The target is the universal stress protein UP12 from Pseudomonadota: MARKILLAVDINNEEANKAPLAAALDLAHDGGVLHVVSVLPDFGFAQVSQYFPEGYEHKMIDEFTHSLAAWVKSHVPEGVEAHPHVAHGTIYDEVVKAGDKLGVDVIVIGSHRHALRDYLVGPNAERVVRHSNRSVYVARS

The starting binder is a nanobody, numbered sequentially along its chain: QVQLVESGGGLVQAEGSLRLSCLVSGDVYFGIFMGWYRQAPGKQREFVARIILFFPPQYADSVRGRFTISKDNSKKTLYLQMGSLQPEDTAVYYCRLNQNGGYWGQGTQVTVSS

Computed backbone of the complex, before any changes:
Amino acid sequence: MARKILLAVDINNEEANKAPLAAALDLAHDGGVLHVVSVLPDFGFAQVSQYFPEGYEHKMIDEFTHSLAAWVKSHVPEGVEAHPHVAHGTIYDEVVKAGDKLGVDVIVIGSHRHALRDYLVGPNAERVVRHSNRSVYVARS
Amino acid sequence: QVQLVESGGGLVQAEGSLRLSCLVSGDVYFGIFMGWYRQAPGKQREFVARIILFFPPQYADSVRGRFTISKDNSKKTLYLQMGSLQPEDTAVYYCRLNQNGGYWGQGTQVTVSS
């Protein structure tokens, strides 16, 4: 069975991606396809536009796209079909939208743990689980 | 939830140095748009320094050349290296992460004595 796996990554936090990547690779074995999404979050326009040249958002998206492609090349083994995808917006929304657009079988995301409780699922993972009709694998670190 | 915890503040003599840290925890992407602000007694909170991914760091004119902002993505920690400190730098320093409308730390006190 050739599975389509959506893996959500934070390209600026290598440690956070380790468990989700391992789970996604395991799920994509035997000819599965790995779609890797990273979401550039919204920032609030008033605090940014006055300090940067016009087109800064477009430049940031372009640079983020190149960084994600490089991340995929360096972290996903050459035997695995992998496709990078960048989205811009609310993290959980864009992950759910990407899963729907690509028709994935499983969405793999990491969990964030409350400092006092190691077993809690973070708001992004919780919202993906609540709002997606697809199977969701929450990888714990 | 998202937490930003500042540390490294304290009392230092003029011309001294301090390094502030901001540890980020929670379900956010680290290091894309973050910065430092400060608030002296009786004054409005003011910008000090910021990092936006893929762009050069920005600094307030009052700290340019004396302060350096940096980050460590693996530790989810933002830094502010403060050199040549003056009494006018006395303030509570706040870390900010610009995602989902913004998050603030609770601040760390920096006091510069003459």

Every structure and binding change here is a computational prediction, unconfirmed by measurement.

The first mutant makes two substitutions in the nanobody's CDR1 loop, I32F and F33Y. Originally, I32 rests on the target's P41 and F43, and F33 on its F43 and V48. Against the starting design, our baseline, the pair likely ties on binding. The larger F32 also reaches target N12, L40 and F64, but a framework hydrogen bond and some packing on target M60 disappear, perhaps cancelling the gain. Neither substitution is kept.

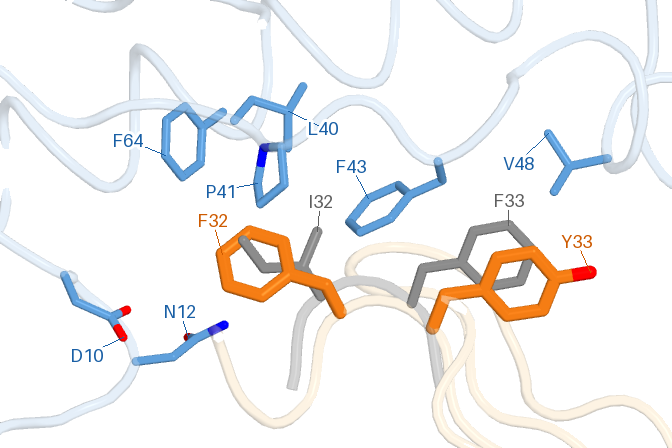
I32F and F33Y, with old side chains in gray, new ones in orange, and target residues including P41, F43 and F64 in blue. Here and below, any dashes link polar atoms that lie close in one sampled model; the discussion ignores those that don't recur across predictions.

Next come D27T in CDR1 and R96S in CDR3. D27 nestles against target H112, G122, P123 and N124, hydrogen-bonding to the last, while R96 only grazes target Q47. These substitutions are predicted to weaken affinity. The mutant cannot be placed reliably on the target, but one possibility is that threonine fails to reproduce aspartate's hydrogen bonds.

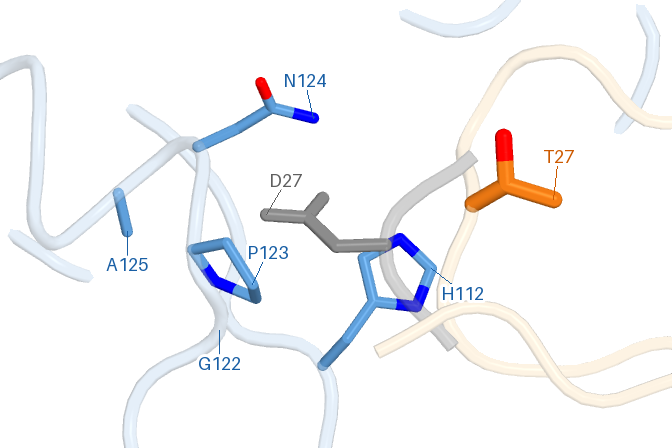
D27T overlaid on the baseline pose, beside target H112, P123 and N124.

Y29A, Q58V and Q99K span all three binding loops. Y29 lies against target D10, V39, P41 and I91 and hydrogen-bonds to the V9 backbone. Q58 meets target F52 and bonds to the Y51 backbone, and Q99 touches target P41. The computed effect on binding is a reduction. No dependable pose emerges. Removing the large ring at 29 could leave a gap, though the other changes may share the blame.

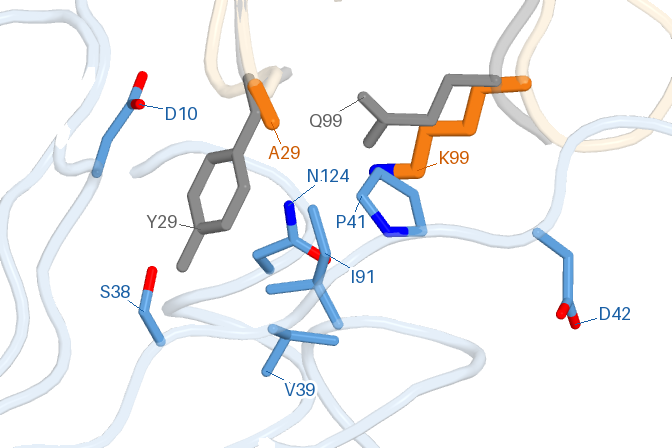
Y29A and Q99K overlaid on the baseline pose, near target D10, V39, P41 and I91.

D27G and F30I both fall in CDR1, where D27 bonds to target N124 and F30 brushes target D10 and N12. Against the baseline, this mutant likely loses on binding. Its placement is uncertain, but glycine offers no side chain for hydrogen bonding and may loosen the loop.

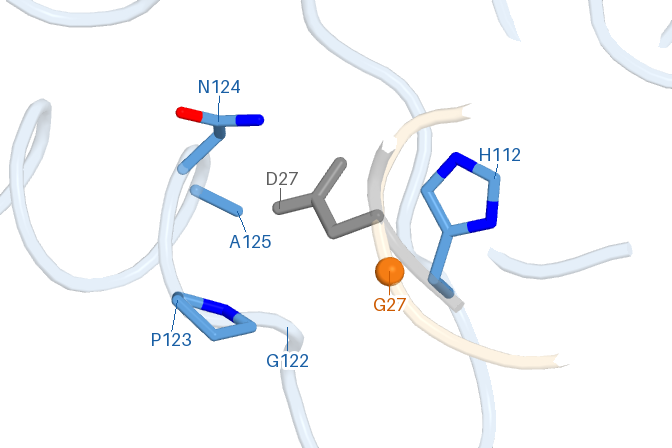
D27G overlaid on the baseline pose, with target H112 and G122 through A125.

Another mutant combines F33Y, R50T and N98E. F33 sits on target F43 and V48, R50 in CDR2 leans on target Y51, and N98 in CDR3 skims target D42 and F43. The trio is expected to leave affinity about as it is. Y33 trades target V48 for M60, T50 shifts to target F52, and E98 bonds to the backbone of target F45. Losses elsewhere, including the hydrogen bond from binder Q58, may offset these contacts. The starting design remains the baseline.

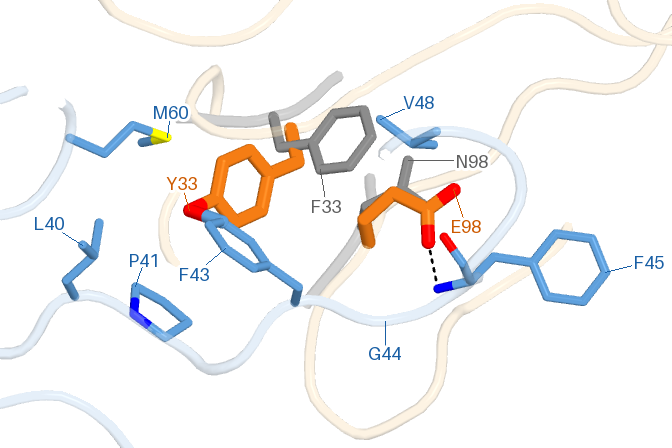
F33Y and N98E among target F43, F45, V48 and M60.

N98E now accompanies two CDR2 substitutions, L53Q and F54Y. L53 touches target N12, F54 lies along a target helix at M60, E63 and F64, and N98 makes only glancing contact. The predicted effect on binding is a large improvement, and all three enter the baseline.

Q53 hydrogen-bonds to target N12, as does the backbone of binder F30, although binder N73 loses its bond there. Y54 keeps the ring's packing and adds a hydrogen bond to target S67, while E98 stays peripheral. The likely lesson is that polar groups help when they find partners without sacrificing packing, though the credit cannot be divided here.

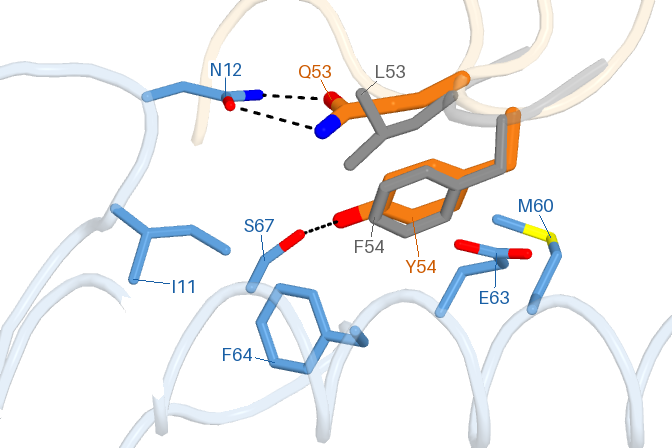
F54Y and L53Q with target N12, M60, E63, F64 and S67.

Y29H, G31R and I52L follow. Y29 occupies the target patch around D10, P41 and I91, G31 just reaches target N12, and I52 contacts target F52 and M60. Against the new baseline, the mutant likely loses heavily on binding. There is no trustworthy pose to explain why. Histidine may be too polar for its patch, or arginine too bulky for a glycine's place.

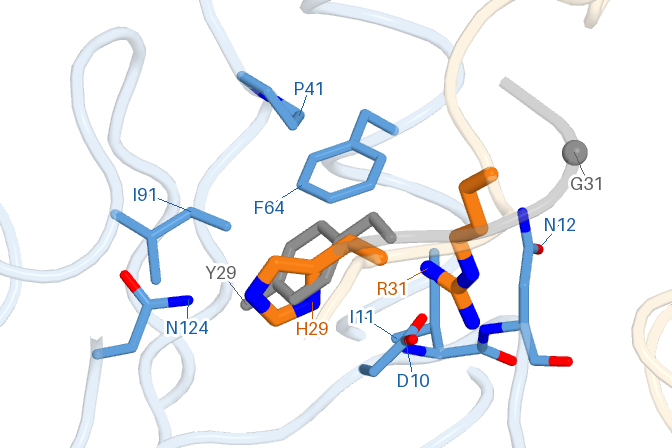
Y29H and G31R overlaid on the baseline pose, near target D10, N12, P41 and I91.

F33Y is next paired with G101D in CDR3. The F33 ring sits by target F43, and G101 lightly brushes target F45. The pair improves predicted affinity and is carried forward. Y33 contacts target D42, F43 and M60, and binder E98 gains a backbone-to-backbone hydrogen bond with target G44. D101 has no stable partner on the target. Since earlier mutants containing F33Y only tied, D101 may help indirectly by shaping CDR3, or Y33 may suit this baseline better.

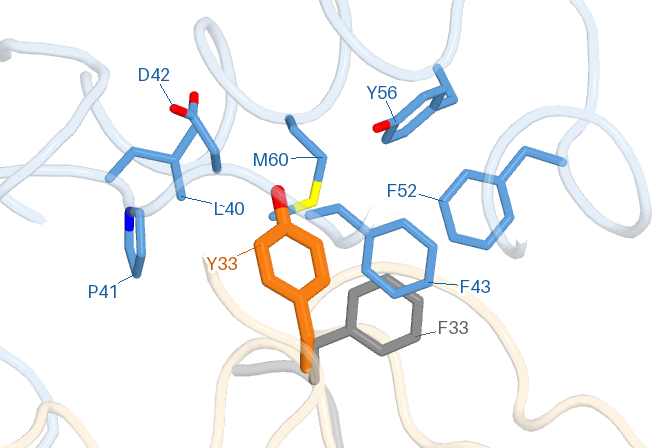
F33Y beside target D42, F43 and M60.

I52V and Y54T shorten two CDR2 side chains. I52 touches target F52, while Y54 covers target M60, E63 and F64 and bonds to S67. The modelled effect on binding is a large reduction. The mutant has no reliable pose, but threonine is probably too short to span the helix surface as a ring does, despite having a hydroxyl of its own.

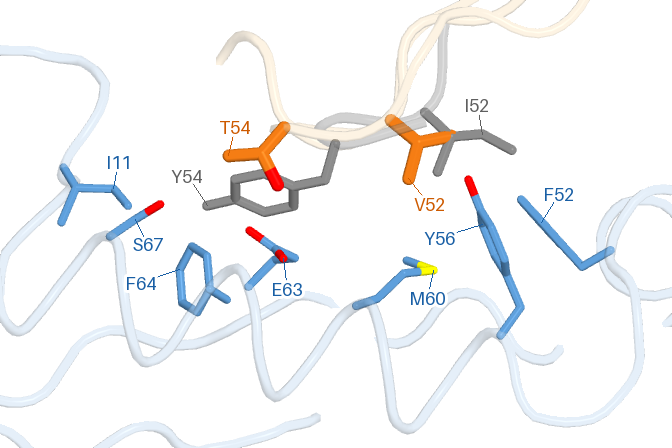
Y54T and I52V with target F52, M60, F64 and S67.

Back in CDR1, Y29L joins I32F. At this point Y29 contacts target D10, V39 and I91 and bonds to the V9 backbone, and I32 rests on target L40 and P41. Against the baseline, the pair likely wins on binding, so both are kept.

L29 fits against target D10, P41 and I91, suggesting that tyrosine's hydrogen bond is dispensable. F32 extends to target N12 and F64, and binder Y33 gains a hydrogen bond to the target's P41 backbone. I32F was part of a tie earlier, so its value may depend on its neighbours.

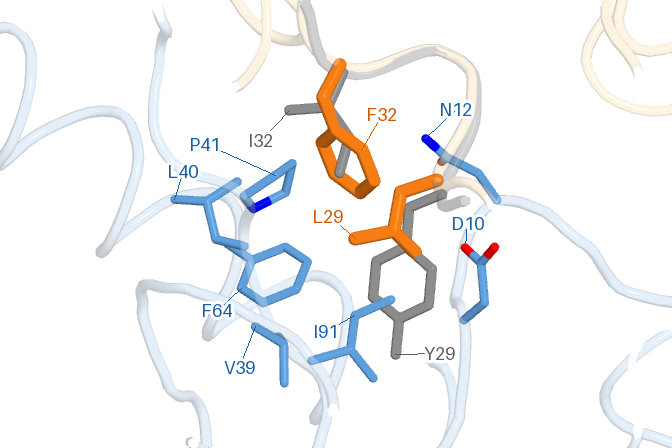
Y29L and I32F among target D10, L40, P41, F64 and I91.

The next mutant carries L29G, Y33H and Y54G. L29 sits on target D10, P41 and I91, Y33 on target P41, F43 and M60, and Y54 on the target helix around F64. These substitutions sharply weaken predicted affinity. No convincing pose is found. The two glycines remove considerable nonpolar surface, which plausibly matters, and histidine's role cannot be separated from theirs.

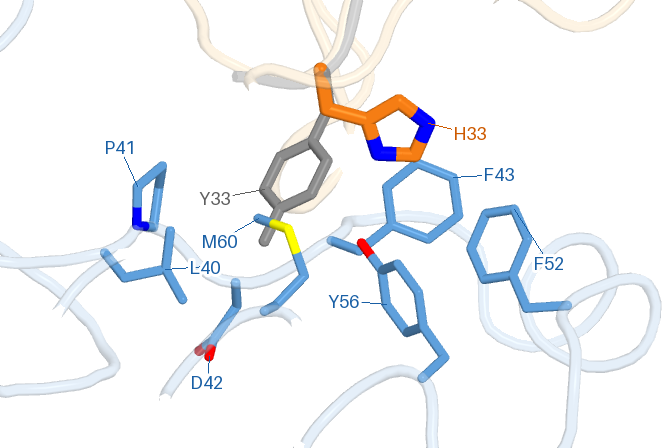
Y33H overlaid on the baseline pose, near target P41, F43 and M60.

Y54R and R96I alter CDR2 and CDR3. Y54 lies on the target helix and bonds to its S67, while R96 now rests against target F45. The expected effect on binding is a steep reduction. The pose is again unresolved. A flexible, charged arginine may be a poor substitute for a ring over target M60 and F64, and R96I may carry its own cost.

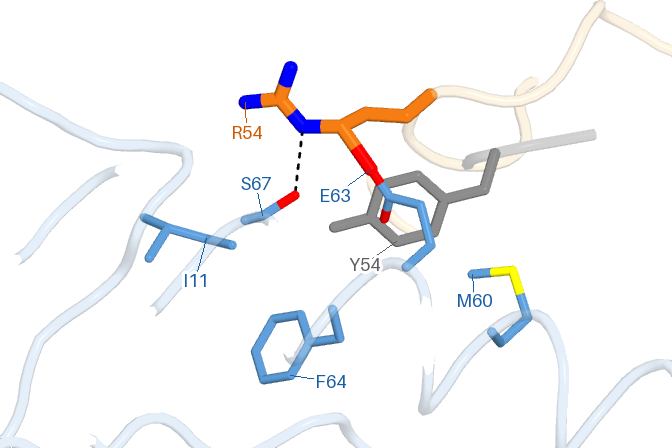
Y54R with target M60, E63, F64 and S67.

F32I and Y54F restore two starting residues. F32 contacts target N12, L40, P41 and F64, and Y54 supplies helix packing and the bond to target S67. Against the baseline, the pair likely loses on binding by a wide margin. I32 retains only target P41 and F64, and F54 keeps its packing but cannot make the hydrogen bond. Binder Y33 also loses its bond to target P41. Both the bulk at 32 and the hydroxyl at 54 may therefore matter.

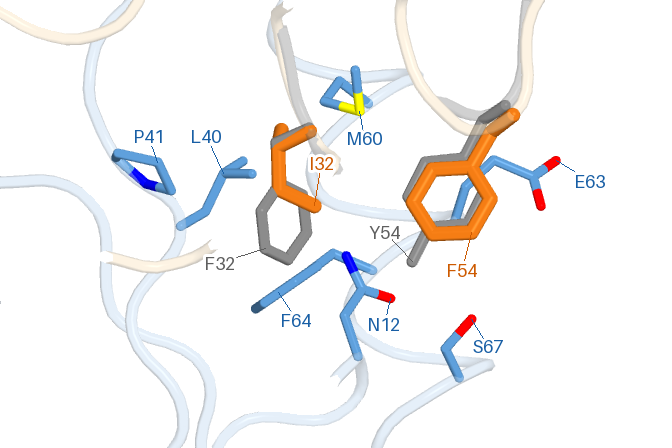
Y54F and F32I with target N12, L40, P41, F64 and S67.

Y54F then appears with Q53L and N100S. Q53 and Y54 hydrogen-bond to target N12 and S67 respectively, and N100 pairs its backbone with that of target D42. This combination weakens computed affinity. S100 preserves the backbone bond, but L53 and F54 lose their side-chain bonds. That fits the idea that the two CDR2 polar contacts are useful, without showing which counts more.

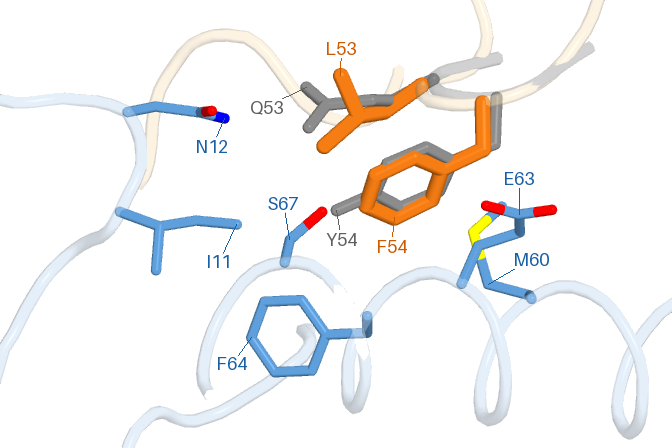
Y54F and Q53L beside target N12, M60, F64 and S67.

D27E, L29I and G31P all lie in CDR1. D27 contacts target H112 and G122 through N124, L29 touches target D10, P41 and I91, and G31 grazes target N12. The predicted effect on binding is a large reduction. E27 still bonds to the side chain of target N124 but loses both the bond to its backbone and the H112 contact. I29 loses target P41, and P31 remains marginal. Side-chain length and branching seem important here, although proline could also distort the loop.

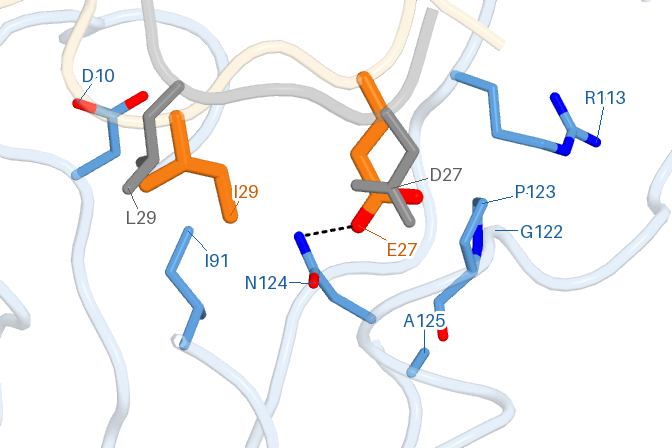
D27E and L29I with target D10, I91, P123 and N124.

The best design overall is the baseline reached with Y29L and I32F, which also carries F33Y, L53Q, F54Y, N98E and G101D. Its interface is modelled with confidence, and it is predicted to bind far better than the start.

Its sequence is: QVQLVESGGGLVQAEGSLRLSCLVSGDVLFGFYMGWYRQAPGKQREFVARIIQYFPPQYADSVRGRFTISKDNSKKTLYLQMGSLQPEDTAVYYCRLEQNDGYWGQGTQVTVSS

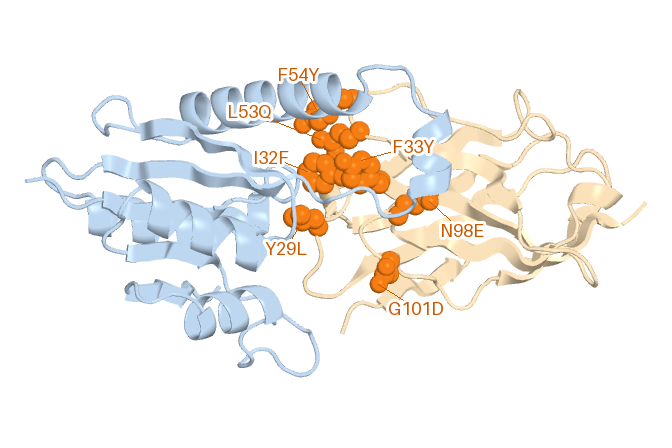
The final complex, with the target in pale blue, the binder in pale orange, and side chains that differ from the start as orange spheres.

For UP12, the predictions favor an interface carried mainly by CDR1 and CDR2, with the caveat that substitutions were always tested in groups. In CDR1, they favor aspartate at 27 to hydrogen-bond with target N124, and leucine at 29 against target P41 and I91. Phenylalanine at 32 and tyrosine at 33 bridge from the target's L40 to F43 stretch across to its helix at M60 and F64.

In CDR2, they favor glutamine at 53 for target N12, and tyrosine at 54, whose ring covers the helix while its hydroxyl reaches target S67. Binder I52 and F55 add hydrophobic contact with target F52, Y56 and M60. CDR3 hydrogen-bonds through its backbone to target D42 and G44, with binder R96 resting on target F45.

The predictions argue against replacing D27, even with glutamate, cutting position 29 down to alanine or glycine, or removing the ring at 54. Histidine or isoleucine at 29 and arginine or proline at 31 also appear only in mutants predicted to bind much more weakly. The favored side chains keep the target's nonpolar patches covered and add hydrogen bonds at their edges.